# Tuning a minibinder against a TfoX N-terminal domain-containing protein

The target is a TfoX N-terminal domain-containing protein from a Chloroflexota bacterium.

Target sequence: MSDGKKAYEELRDMLVITERVTPRQMFGSPNLMANGYAFAALYHDDLLVKLKPEDYAEAMTLEGAKAFDPMETGKPMTGWLTIPSYHADDWEKYARAALEYIREMPPKKPRKKATKPQRL

Starting binder: SEMTPEETREIIREIFRKFLEVLRLAREAKRRGLLRSRAYRSAYPVIVFADLQGIGPTEEEFIEDMEELEEEVRRDVLRALRRIIRLLRRLLAQ

Backbone model:
Amino acid sequence: MSDGKKAYEELRDMLVITERVTPRQMFGSPNLMANGYAFAALYHDDLLVKLKPEDYAEAMTLEGAKAFDPMETGKPMTGWLTIPSYHADDWEKYARAALEYIREMPPKKPRKKATKPQRL
Amino acid sequence: SEMTPEETREIIREIFRKFLEVLRLAREAKRRGLLRSRAYRSAYPVIVFADLQGIGPTEEEFIEDMEELEEEVRRDVLRALRRIIRLLRRLLAQ
């Protein structure tokens, strides 16, 4: 069984070199950011990505791809899905689609001064 | 019966506070080296969700995202968050 962590790290390193993306590791899973938003993450051994509807529909045809419903409410997070690591050869395609999608959104405004604003 | 806008915003503010609490507890669990614990692993899907939802946008953007959910879904989210907070607090109390 291939190591999804290893495949993710190779994908991360390639995207950092070729695109303006920022790796982040905080409380949950390692993720990739652009324009102040997360667009991809390593979730357990799977790639977690946010895709626009046509790319989402295509990715959902992959065996084992699943809508992301972390609270098991029956209402998944819109646009988010996991792609198993045995499809790692497809991960770059979908990570780049997710990056393109997030770049269509307005960038988040940067924080200005050291006043303690509300954050997570 | 249909909730007022004020009632909806109050539930959403409570959800936001709970996401922040989950992330604070996850930070403490990480600091203590408890990421492999059974309790942390059980909470992990909610922690990832909170991470993706709560660390990027402003509070106003979070409110907008939550307003797009149906009322019943927001209540289920709040219930799930309360469960996870209890689990994480128990982990950290040992």

All structures here are computer models, and all binding effects are predicted from them rather than measured.

## 1. F16Y and V48T

Binder F16, in helix 1, has no consistent target contact, while V48, in helix 2, rests against target Y43. Should both mutations be made, predicted recognition of the target deteriorates sharply. The variant has no reliable bound model, so neither new hydroxyl can be singled out as the cause.

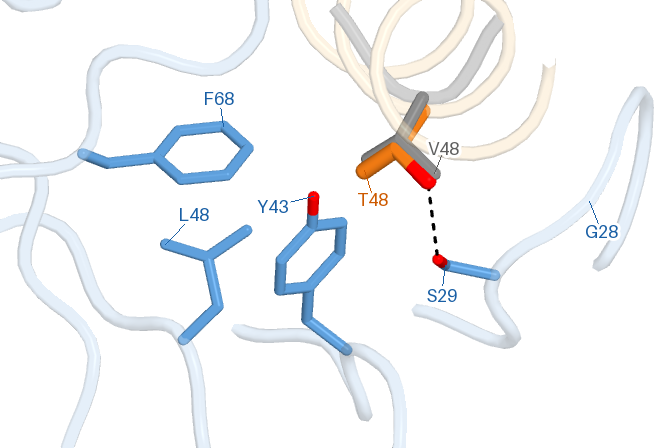
V48T near target S29, Y43 and F68, with the old side chain gray, the new one orange and target residues blue. The close-ups each come from a single predicted structure, whose polar contacts are dashed; the description keeps to bonds found in a majority of the models.

## 2. V48T and Q53E

V48T is now paired with a mutation of helix 2 residue Q53, which grazes target M77. Assuming the binder acquires both, the complex is predicted to be much less stable. Again no dependable pose emerges, leaving no contacts to explain the loss.

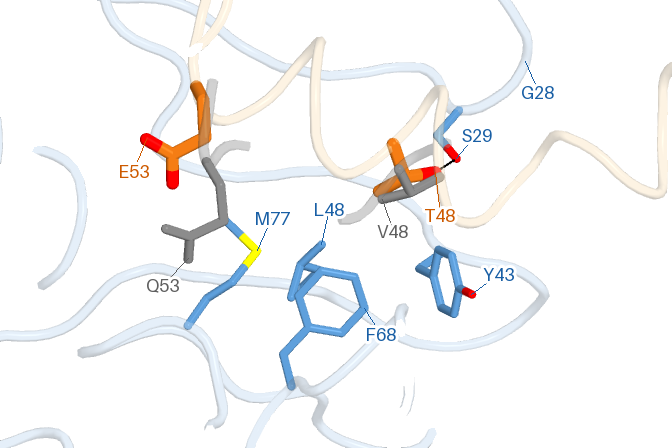
V48T and Q53E with target S29, Y43, F68 and M77.

## 3. V48T and E61A

Here V48T accompanies a mutation of E61, a helix 3 residue that brushes target Y37 and K108. The computed verdict is strongly beneficial, and this variant becomes the baseline.

The binder shifts position. T48 hydrogen-bonds to target S29 and sits against Y43 and F68, while A61 meets target R111. Binder Y44 also bonds to S29, and contact with target F27 moves from binder A26, R27 and Y40 to F19. Threonine matches valine's shape but adds a hydroxyl, which plausibly suits a site combining serine with aromatic rings. Yet V48T also appears in both earlier losses, so the credit belongs to the pair.

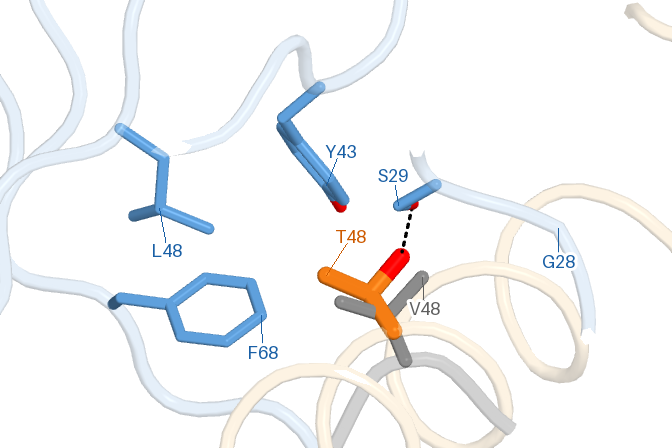
V48T among target G28, S29, Y43, L48 and F68.

## 4. L52A, G56L and E64D

Binder L52, in helix 2, nestles among target L48, F68, M77 and W80. Loop residue G56 skims target R24, F27 and R111, and E64, in helix 3, lies along R111 and K112, bonding to the latter's backbone. The prediction is greatly reduced binding, with no trustworthy pose. Alanine probably leaves the hydrophobic pocket underfilled, though the other mutations may contribute.

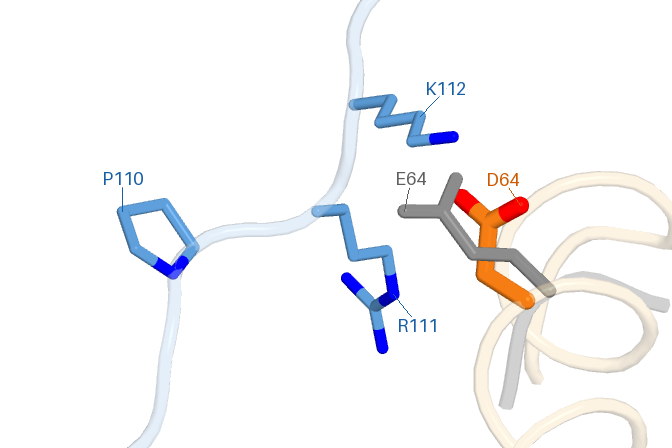
E64D, laid onto the baseline pose, beside target P110, R111 and K112.

## 5. P57V and E64R

Binder loop residue P57 touches target M26, and E64 lies beside target R111 and K112. In this double mutant, predicted binding is severely diminished. No convincing complex forms in the model. Arginine could be repelled by those basic neighbors, and losing proline could loosen the loop.

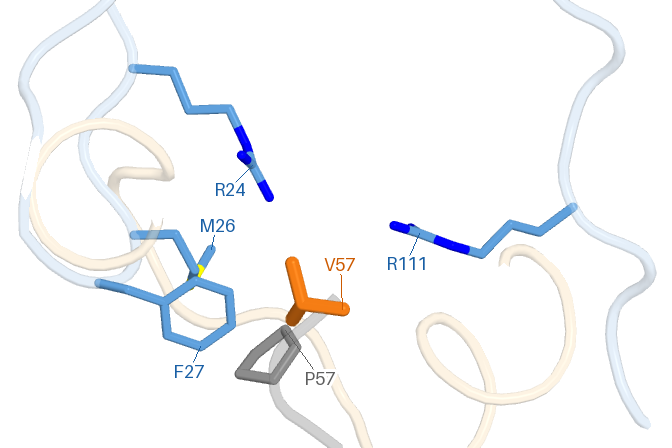
P57V, laid onto the baseline pose, near target R24, M26, F27 and R111.

## 6. A61R and D65E

Both helix 3 residues face target R111: A61 touches it and D65 forms a salt bridge. Should the two be mutated, recognition is expected to fall steeply. The binder moves, neither new residue holds a target contact, and binder F19 and L23 leave target F27. An arginine facing R111 may be unfavorable, and glutamate's extra length may also disturb the arrangement.

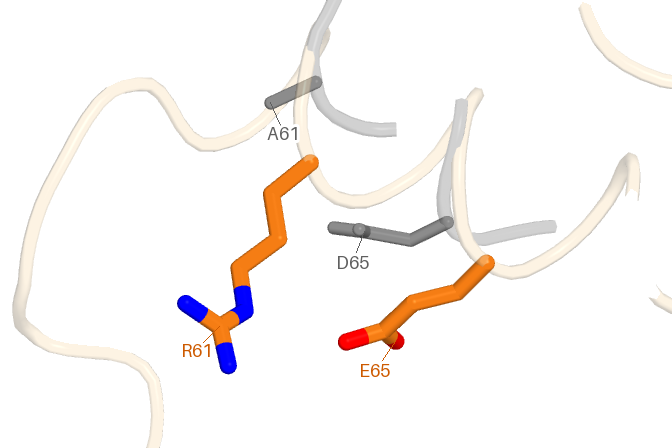
A61R and D65E, with the old binder laid onto the new pose and no target residue close enough to draw.

## 7. Y44N, P45A and G56E

In helix 2, Y44 lies against target Y43 and H44, hydrogen-bonding to S29 and the H44 backbone, while P45 touches target F68 and P70. G56 has only glancing contacts. With all three mutations, the modelled complex is about as stable as before, and the baseline stays.

N44 hydrogen-bonds to target H44, A45 keeps P70, and E56 forms a salt bridge with R111. The new charge pair may offset the lost aromatic surface.

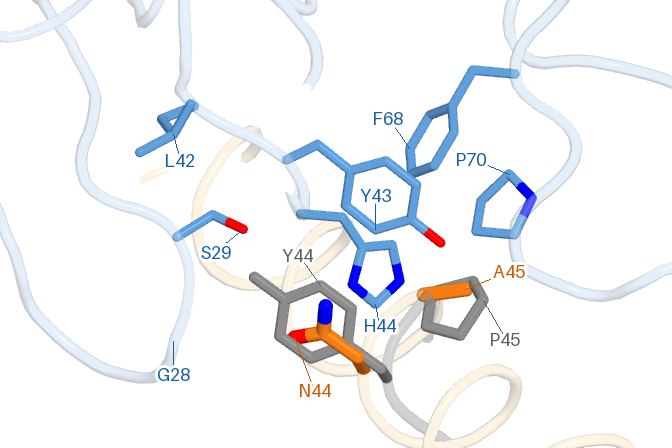
Y44N and P45A near target S29, Y43, H44, F68 and P70.

## 8. P45V, A50V and I55M

Binder P45 contacts target F68 and P70. A50, in helix 2, and I55, in the following loop, both touch target F27, and the I55 backbone bonds to R24. The predicted verdict is strongly detrimental.

V45 adds target Y43 and V50 keeps F27, but M55 lets go of F27. Binder Y44 and D51 also lose interactions with target S29. Valines, being branched near the backbone, may fit this helix poorly, although no mutation is tested alone.

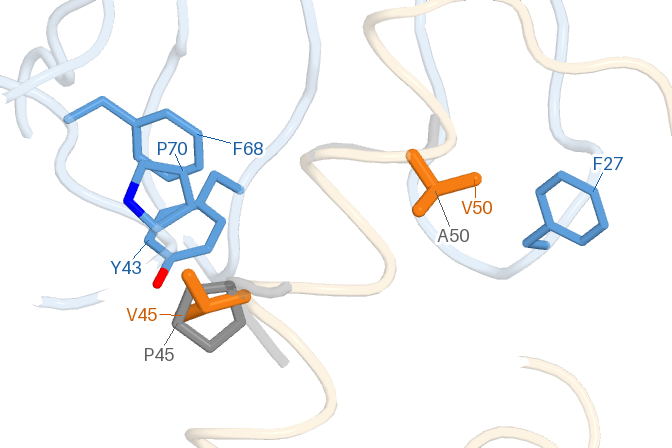
P45V and A50V with target F27, Y43, F68 and P70.

## 9. Y44W, V46M and G56Y

Binder Y44 engages target S29, Y43 and H44, V46 in helix 2 just reaches target P70, and G56 skims R24, F27 and R111. The model calls for much weaker binding and finds no reliable pose. Enlarging all three side chains may crowd the interface.

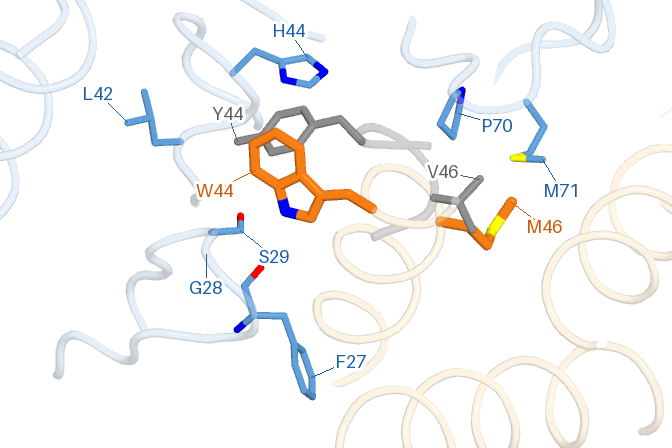
Y44W and V46M near target F27, S29, H44, P70 and M71.

## 10. P45A, Q53E and R82K

Binder P45 sits against target F68 and P70, the Q53 backbone bonds to target K108, and R82, in helix 4, has no lasting contact. Predicted binding is enhanced in this mutant, which becomes the baseline and retains V48T and E61A.

A45 touches target P70, E53 rests on M77, and K82 stays unengaged. Binder R27 now reaches the target's tail, bonding to the Q118 and R119 backbones and touching L120, while backbone bonds from binder D51 and I55 to target R24 disappear. Alanine may let helix 2 settle differently, but P45A and Q53E have each appeared without a gain, so the cause remains uncertain.

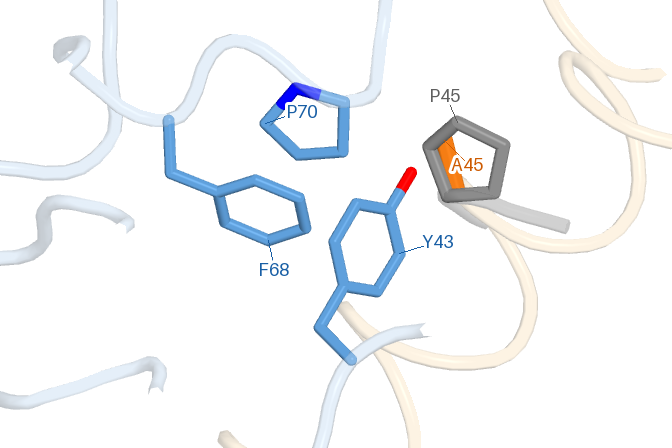
P45A beside target Y43, F68 and P70.

## 11. F49M and G54W

Binder F49, in helix 2, covers target P70, M71 and M77, and the backbone of loop residue G54 bonds to target R111. Should both change, predicted recognition deteriorates.

M49 keeps the same partners, W54 finds none, and binder R27 releases the target's tail. A flexible methionine may fill this patch less well than a ring, and the loop may need glycine's conformational freedom.

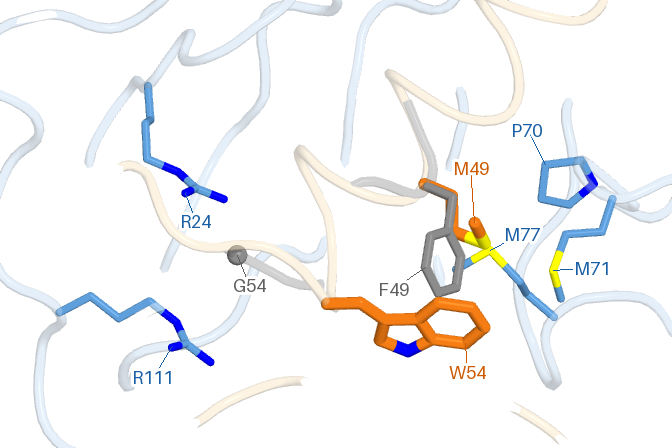
F49M and G54W with target R24, P70, M71, M77 and R111.

## 12. S42D, Y44W and F49I

Along helix 2, S42 hydrogen-bonds to target E72, Y44 engages target G28, S29, Y43, H44 and L120, and F49 spans P70, M71 and M77. Assuming the binder takes these mutations, the complex is expected to be less stable.

D42 trades target E72 for M71, perhaps through charge repulsion. W44 keeps most partners but loses L120 and the bond to G28, and I49 reaches only M77. Binder R27 again leaves the tail. Isoleucine probably cannot cover the patch as phenylalanine does.

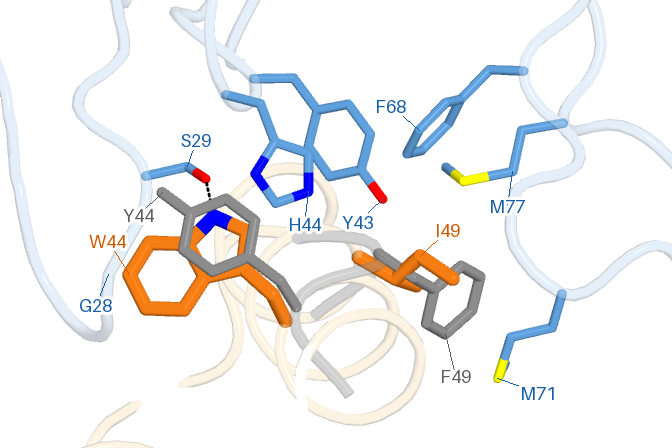
Y44W and F49I near target S29, Y43, H44, M71 and M77.

## 13. K30L, V77F and R83F

Binder K30, in helix 1, grazes target L120. In helix 4, V77 touches target M71, while R83 bonds to the M71 backbone and pairs with target E72. The computed effect is inconsequential, so the baseline holds.

F77 keeps M71, but L30 and F83 have no persistent partners. Binder R27 loses the tail, while I55 and E64 bond to target R24 and K112. The R83 salt bridge appears dispensable or compensated.

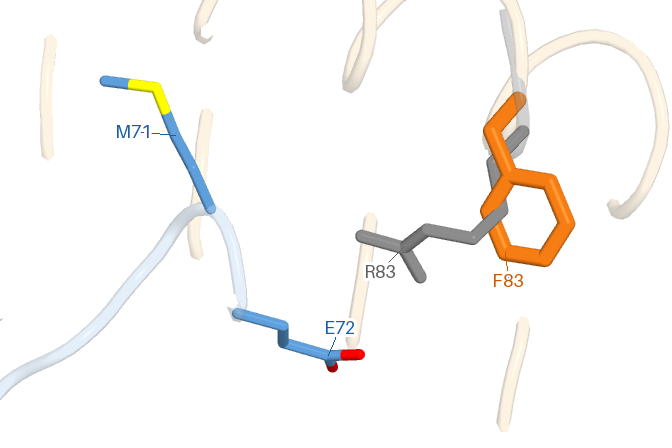
R83F beside target M71 and E72.

## 14. V46A, D51M and D65E

Binder V46 brushes target P70 and D65 pairs with target R111. D51, in helix 2, hydrogen-bonds to the backbone of target F27, G28 and S29. The prediction is a large drop in binding.

A46 touches target M71, and E65 pairs with K108 and R111. M51 contacts target M26, S29 and N31 without the hydrogen bonds, and binder F19 and L23 lose F27. Methionine cannot replace a carboxylate's grip on backbone amides, which is a likely cause, though D65E also features in an earlier large loss.

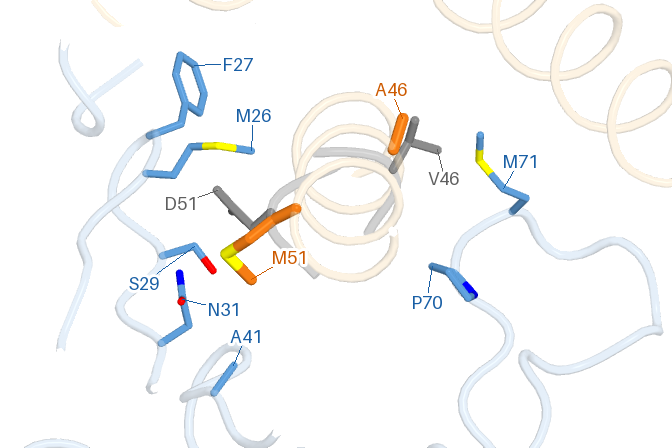
D51M and V46A with target M26, F27, S29, N31, P70 and M71.

## 15. P57R, D76E and V77P

Binder P57 lies against target M26, F27 and Q118, bonding to Q118 through its backbone. In helix 4, D76 touches target M71 and T73 and pairs with K75, while V77 touches M71. This mutant's predicted binding is greatly diminished, with no credible pose. Proline may disrupt helix 4, and arginine may sit badly near the target's basic tail.

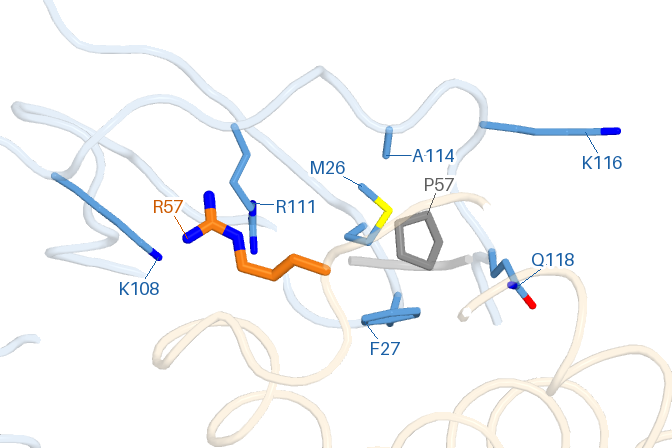
P57R, laid onto the baseline pose, near target M26, F27, R111, K116 and Q118.

## 16. L23Y, R27W and V77M

In helix 1, L23 touches target F27 and L120, and R27 holds the target's tail. V77 contacts target M71. Should all three be mutated, predicted recognition is essentially unaltered, and the baseline stands.

Y23 bonds to the target F27 backbone, M77 keeps target M71, and W27 is unengaged. Binder D51 and I55 regain their bonds to target R24, suggesting that other contacts can replace those with the tail.

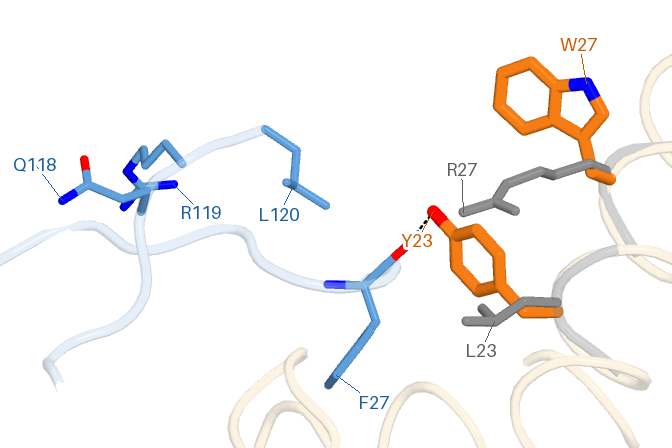
L23Y and R27W with target F27, Q118, R119 and L120.

## 17. A45Y, P57A and E72D

Binder A45 touches target P70, P57 contacts target M26, F27 and Q118, and binder E72, in helix 4, pairs with target K75. With these mutations, the modelled complex is less stable.

Y45 spreads across target Y43, F68, D69, P70 and E72, and A57 keeps most of proline's contacts. The shorter D72 only skims K75. The lost salt bridge or a looser loop may outweigh tyrosine's added surface.

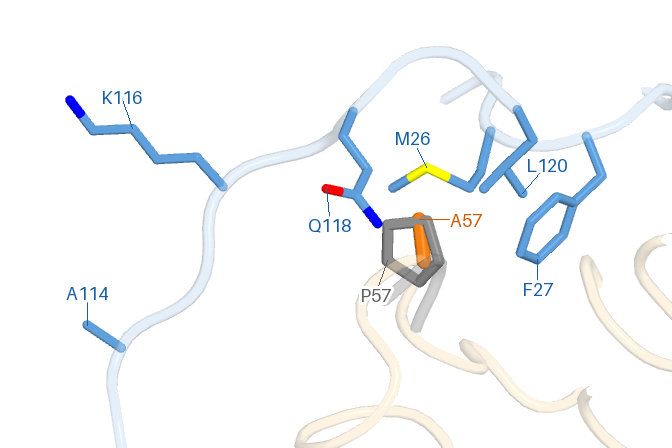
P57A near target M26, F27, Q118 and L120.

## 18. A45L and E53K

Binder A45 rests on target P70, and E53 on target M77. The predicted verdict is little change, so neither mutation is kept.

L45 extends to target Y43, F68 and E72, while binder R41 and D76 lose target H44 and T73. K53 still touches M77, suggesting that the side chain's hydrocarbon stem matters more here than its charge.

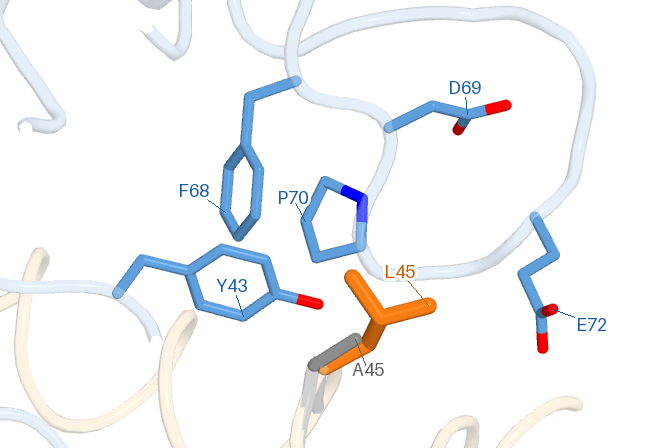
A45L among target Y43, F68, D69, P70 and E72.

## The final design

The best design is variant 10, carrying P45A, V48T, Q53E, E61A and R82K. Its interface is modelled with confidence, and it is predicted to bind far better than the start.

Final binder: SEMTPEETREIIREIFRKFLEVLRLAREAKRRGLLRSRAYRSAYAVITFADLEGIGPTEEAFIEDMEELEEEVRRDVLRALKRIIRLLRRLLAQ

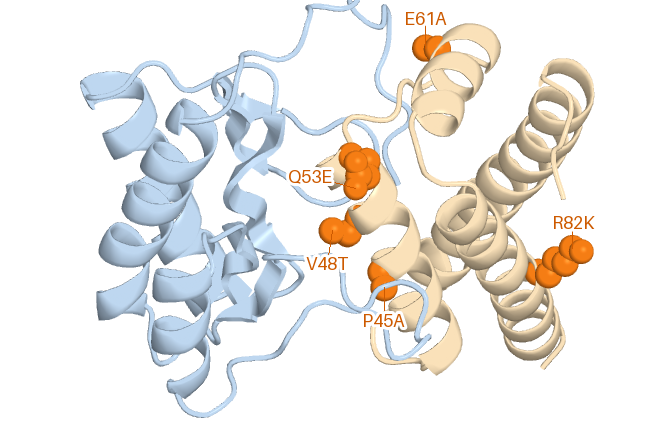
The final complex, with the target pale blue, the binder pale orange and the mutated side chains as orange spheres.

## What this target wants

Since every variant combines mutations, preferences at single positions are inferences. The predictions favor an interface built on binder helix 2, with aspartate at 51 for the target's F27–S29 backbone and threonine at 48 for S29, in combination with alanine at 61. They favor phenylalanine at 49 over target P70, M71 and M77, and leucine at 52 against L48, F68, M77 and W80. Hydrophobic binder residues F19, L23, I47 and A50 surround target F27.

Around this core, the models favor keeping binder Y44, G54 and P57, along with acidic E64, D65 and E72 near the target's basic side chains. Binder position 45 accepts alanine or leucine, 53 either charge, and 77 several hydrophobic residues. The contacts of binder R27 and R83 appear replaceable.

The predictions argue against tryptophan at 44, bulky hydrophobic residues at 54 or 56, arginine facing the target's R111 region, and proline within helix 4. Extra contact alone does not ensure better predicted binding.